The site on this carboxypeptidase regulatory-like domain-containing protein from Paraburkholderia posed a mixed chemical problem. A strand with exposed backbone ran among hydrophobic side chains, acidic groups and polar loops, so a binder had to cover greasy surface while compensating the polar groups it stripped of water.

Target sequence: MPGSDIPVGHDRGIAYVTGGVGQDEATALRRLAPGYSMRATFTTASGEFLSGVAVQIFGSDGKVVFAGTSAGPYLFARLPSGHYRVVASFDGVQRTRALYVPMRGSVRFTLTWPTSRAASSN

Starting minibinder, 64 residues: NVPGVDPREAARLALADPRVRRLSARLGVPPSRIEPPYRDGDRRYAVVHFRRRHGSILYNVLLP

All structures and outcomes here were model predictions, and experiments might show something different.

At the start, binder S56 and L58, in strand 4, paired with the backbone of target S51 and F49. Between them, I57 lay against target T44, E48, L50 and F90.

## Round 1: D40R+H54Q

Binder D40, in strand 2, hydrogen-bonded to target Q23, while loop residue H54 only grazed the surface around target G52 and F90. The double mutant came out ahead in the prediction and became the parent. Q54 hydrogen-bonded to the backbone of target G52 and S89, whereas R40 scarcely reached Q23. An amide suits exposed backbone, although the two mutations were not separated.

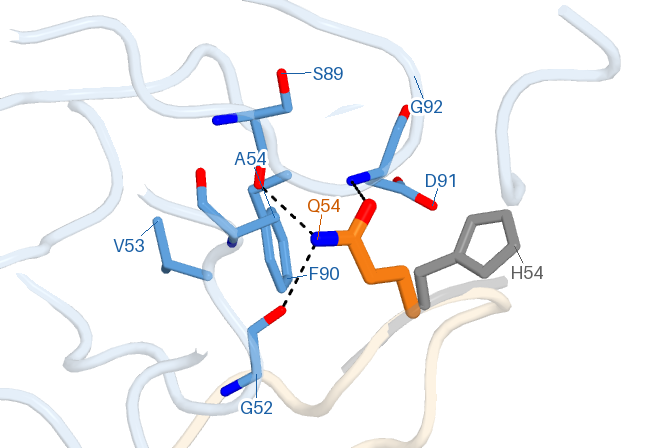
H54Q near target G52, S89 and D91, with the old side chain gray, the new one orange and target residues blue. Only one of the repeated predictions is pictured each time, with dashes for its possible hydrogen bonds; the description keeps to bonds found in a majority of the models.

## Round 2: Q54W+S56L

Binder Q54 held those new hydrogen bonds, and S56 paired with target S51. The modelled interface deteriorated, and the parent stayed. No reliable pose emerged, so crowding by the larger side chains was only a guess.

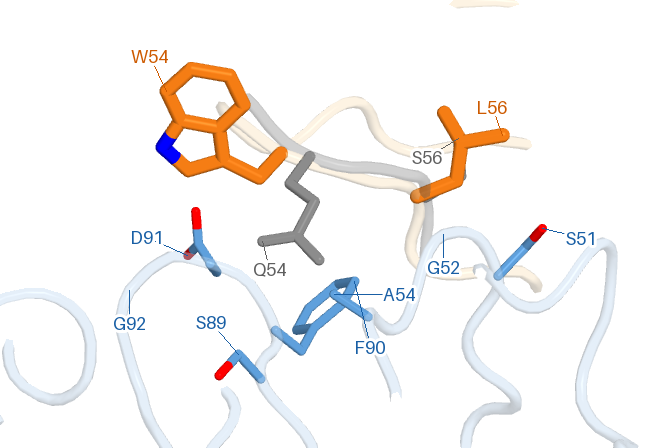
Q54W+S56L beside target S51, G52 and S89.

## Round 3: L23M+L27E

In binder helix 2, L23 rested on target E48, while L27 touched T115 and made a backbone hydrogen bond with A118. The variant fell far behind in the prediction and could not be placed with confidence. A carboxylate at 27 may have been costly to shield from water.

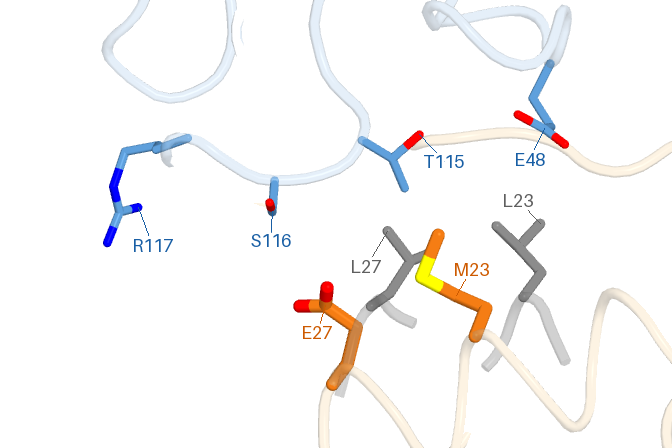
L23M+L27E near target E48 and T115.

## Round 4: Y38D+V47T

Binder Y38, in strand 2, leaned on target Q23, and V47, in strand 3, brushed G22. The modelled interface improved, and both mutations were kept. D38 hydrogen-bonded to the backbone of target Q23 and D24, despite the latter's like charge. Binder T47 met target V21, and binder Y45 settled against Q23. A short polar residue at 38 probably fitted this backbone better than a ring.

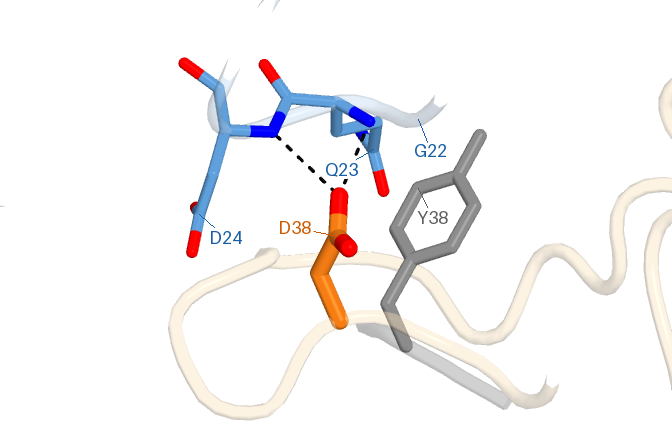
Y38D by target G22, Q23 and D24, with the old binder laid onto the new pose.

## Round 5: R40F+R52Y

Binder R40 lay against target D24, while loop residue R52 covered target F90 and formed a salt bridge with D91. These mutations were expected to reduce affinity sharply and were dropped. There was no trustworthy pose, but tyrosine could not have replaced the charge that paired with D91.

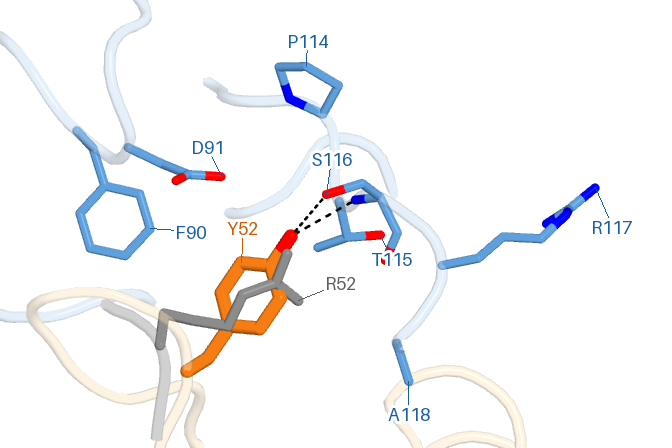
R52Y near target F90, D91 and S116.

## Round 6: R26E+R40D

R26, in binder helix 2, hydrogen-bonded to target S46 and paired with E48; R40 touched target D24. The variant came out about level in the prediction and was not adopted. E26 skimmed target T115 to R117, D40 had no lasting partner, and binder L58 left target L50. The contacts did not explain why these losses cost so little.

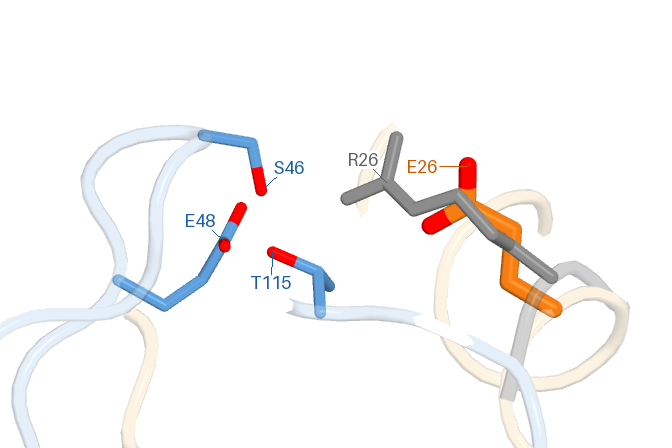
R26E with target S46, E48 and T115.

## Round 7: L23H+D38Y

Binder L23 contacted target E48, and D38 bonded to the Q23 and D24 backbone. Here the modelled interface deteriorated greatly. H23 made no stable contact, and Y38 merely rested on Q23. Binder Y59 gained target E48, but Y45 lost Q23 and R26 lost its polar bonds. Undoing the backbone bonds from round 4 plausibly contributed.

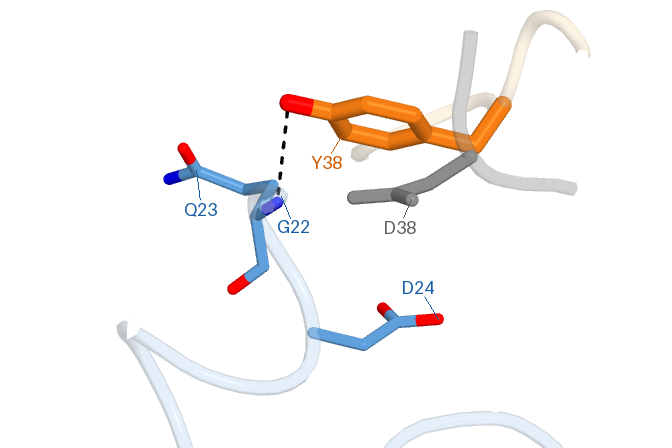
D38Y beside target G22, Q23 and D24.

## Round 8: D38T+Q54Y

Both binder residues bonded to target backbone, D38 at Q23 and D24, and Q54 at G52, S89 and D91. Predicted affinity was essentially unchanged, so the parent remained. T38 kept the bond to Q23, while Y54 made only glancing contact. New packing of binder E35 on target V21 and R40 on Q23 may have offset the lost bonds.

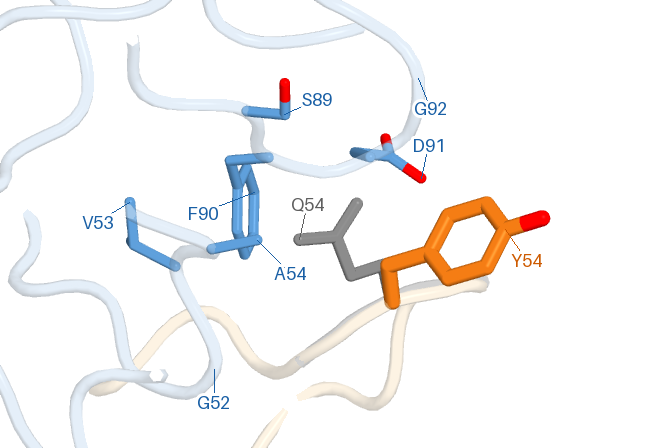
Q54Y near target G52, F90, D91 and G92.

## Round 9: L58I

Binder L58 paired with the backbone of target F49 and sat against F49 and L50. Isoleucine was expected to enhance affinity and was carried forward. It preserved the pairing and nestled between target V21 and F49, while binder R19 gained a salt bridge to E48. Beta-branching favors strands, which may have helped alongside the altered packing.

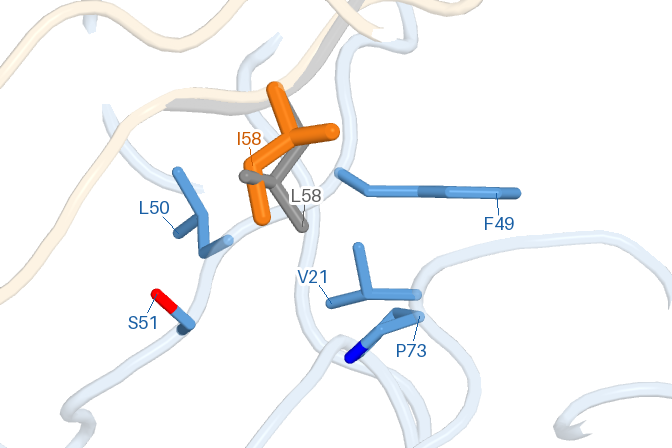
L58I among target V21, F49 and L50.

## Round 10: L23M+R26I

Binder L23 met target E48, while R26 bonded to S46 and lay along T115. The pair came out behind in the prediction. M23 found no steady partner, and I26 just reached target R117. Since replacing R26 had been tolerated in round 6, suspicion fell more on losing L23.

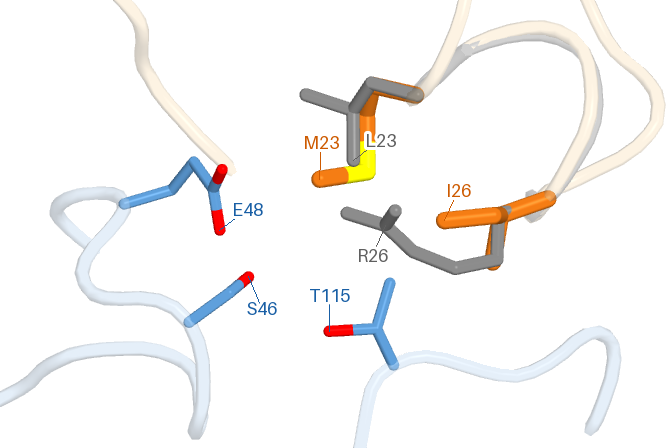
L23M+R26I near target S46, E48 and T115.

## Round 11: L27Y+N60V

Binder L27 rested on target T115, and N60, in strand 4, lightly touched G22 and F49. The modelled interface deteriorated. Y27 only grazed target T44 and T115, and V60 had no persistent contact. The ring perhaps fitted against T115 less well than leucine.

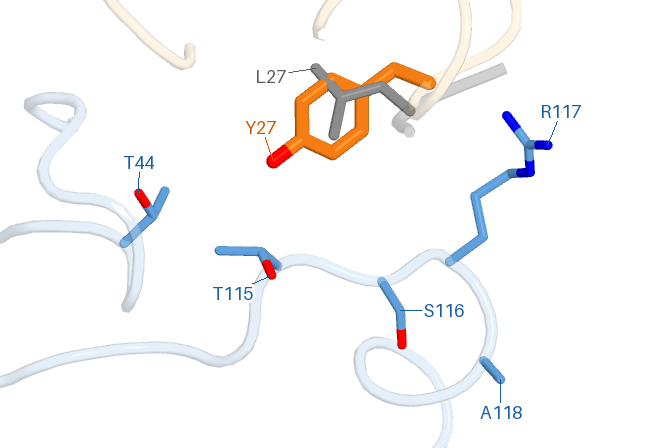
L27Y beside target T44 and T115.

## Round 12: G55S+I58R

Binder loop residue G55 skirted target S51, G52 and F90, while I58 lay against V21 and F49. The prediction put this variant far behind, without a dependable pose. Arginine probably suited that hydrophobic patch poorly, and losing glycine may also have strained the loop.

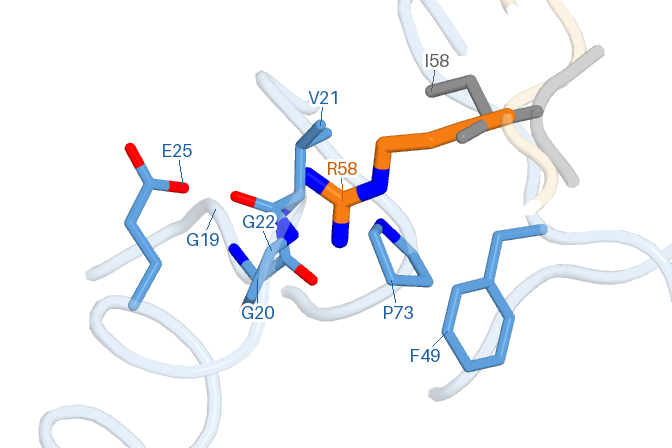
I58R near target V21 and F49, with the variant laid onto the earlier design's pose.

## Round 13: Y59L

Y59, in binder strand 4, leaned against target E48. The modelled interface was about as good as before, and the parent kept tyrosine. L59 made the same contact, although binder R19 lost its salt bridge to E48. The aromatic ring appeared dispensable.

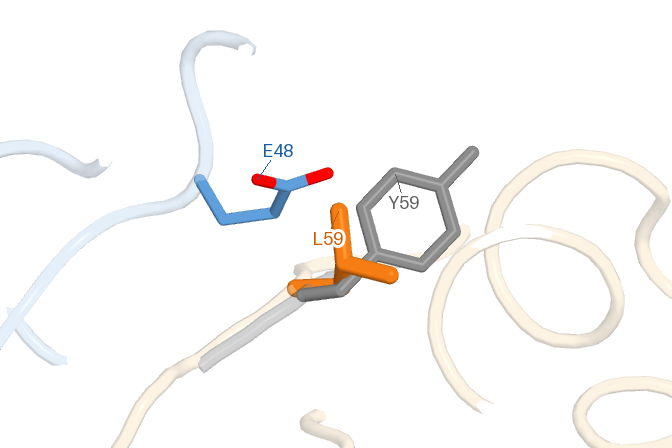
Y59L next to target E48.

## Round 14: S24R+E35L

Neither S24, in binder helix 2, nor loop residue E35 consistently touched the target. The variant came out ahead in the prediction and became the parent. R24 still had no stable contact, L35 just brushed target V21, and binder R40 approached the like-charged target R30. These contacts offered little explanation for the gain.

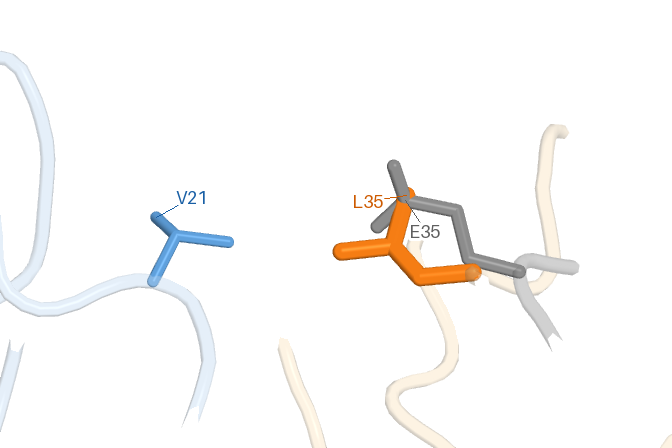
E35L beside target V21.

## Round 15: L35F+Y45L

Binder L35 grazed target V21, and Y45, in strand 3, lay on Q23. Together the mutations were expected to reduce affinity. F35 made no lasting contact, and although L45 still met Q23, binder D38 and R40 lost their hold on it. Tyrosine may have helped organize those neighbors.

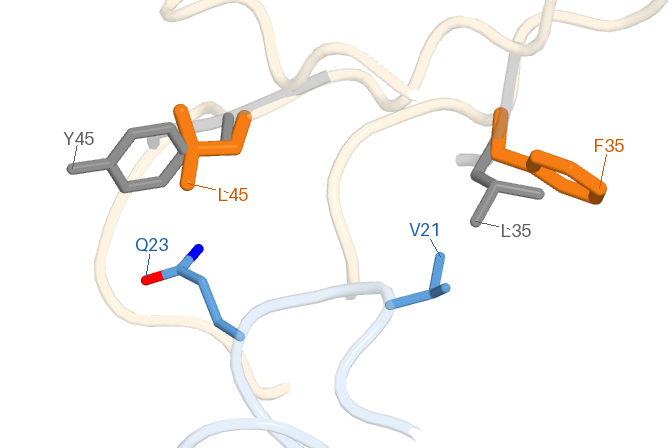
L35F+Y45L with target V21 and Q23.

## Round 16: L23A+Q54D

Binder L23 covered target E48, and Q54 bonded to the G52, S89 and D91 backbone. The modelled interface deteriorated markedly. A23 lost contact, and D54 only skimmed target G52 and G92. Binder R26 gained bonds, but R19 and D38 lost theirs to target E48 and Q23. Alanine was probably too small, and aspartate can neither donate hydrogen bonds as glutamine does nor sit easily near acidic D91.

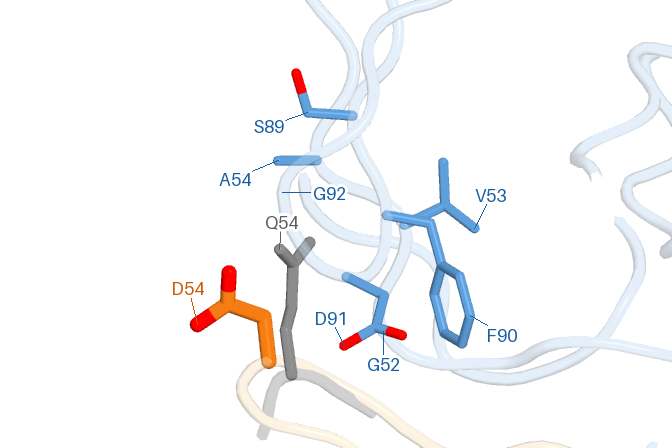
Q54D near target G52, S89, D91 and G92.

## Round 17: S56I+I57K

Binder S56 hydrogen-bonded with target S51, and I57 spanned T44, E48, L50 and F90. A large drop in affinity was predicted. I56 retained the backbone pairing but lost serine's additional bond, K57 reached only L50 and F90, and binder Y59 left E48. A charge on this largely nonpolar patch was a likely liability.

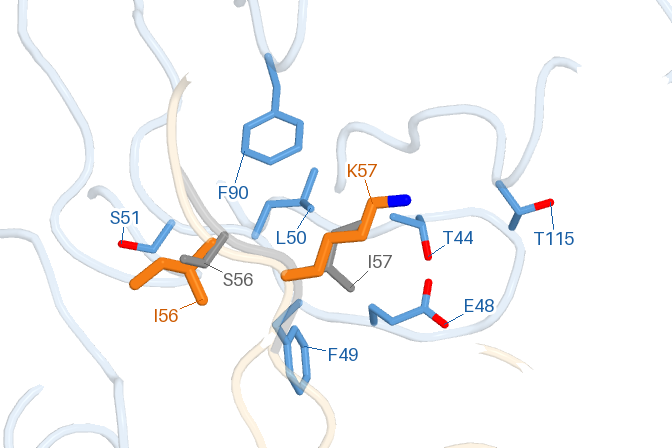
S56I+I57K among target T44, L50, S51 and F90.

## Round 18: L27V+Y45Q

Binder L27 sat on target T115, and Y45 on Q23. This variant came out behind in the prediction. V27 hardly reached T115 and R117; Q45 kept Q23, but binder D38 and R40 no longer packed there. Valine may have been too short, and the loosening around Q23 echoed round 15.

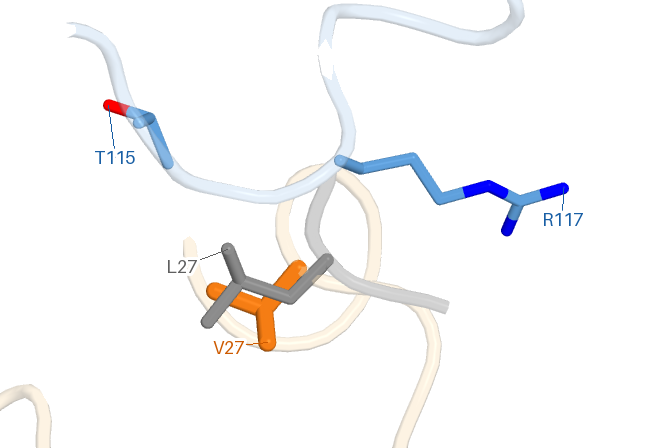
L27V near target T115 and R117.

## The final design

The best design was the parent from round 14, carrying S24R+E35L+Y38D+D40R+V47T+H54Q+L58I. It came out far ahead of the start in the prediction, with a confidently modelled interface.

Final sequence: NVPGVDPREAARLALADPRVRRLRARLGVPPSRILPPDRRGDRRYATVHFRRRQGSIIYNVLLP

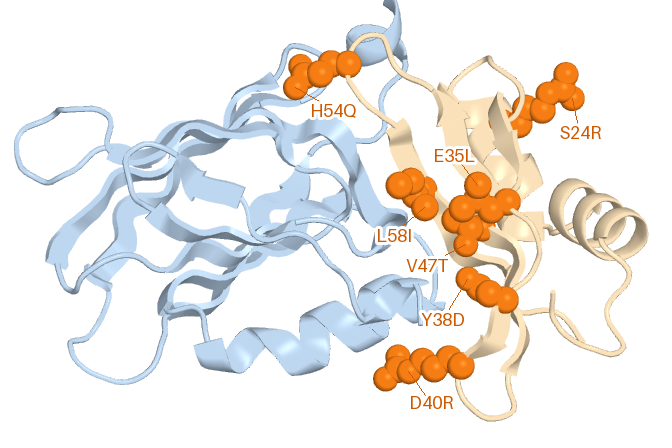
The final complex, with the target pale blue, the binder pale orange and side chains that differ from the start as orange spheres.

## What this target wanted

The predictions favored a binder strand paired with target F49 and S51, with serine at 56 and isoleucines at 57 and 58 covering the hydrophobic surface. Only L58I was isolated as a gain, so the other preferences were inferred from paired mutations.

Around that strand, they favored binder R52 against target F90 and D91, and glutamine at 54 to engage backbone, though tyrosine was tolerated alongside D38T. Target Q23 was best served by a short hydrogen-bonding residue at binder 38 and tyrosine at 45. In helix 2, leucines at 23 and 27 were preferred against target E48 and T115, since every variant replacing either fell behind. Binder positions 26, 40 and 59 seemed more forgiving.

The predictions argued against positive charge at 57 or 58, acids at 27 or 54, and giving up the salt bridge from 52.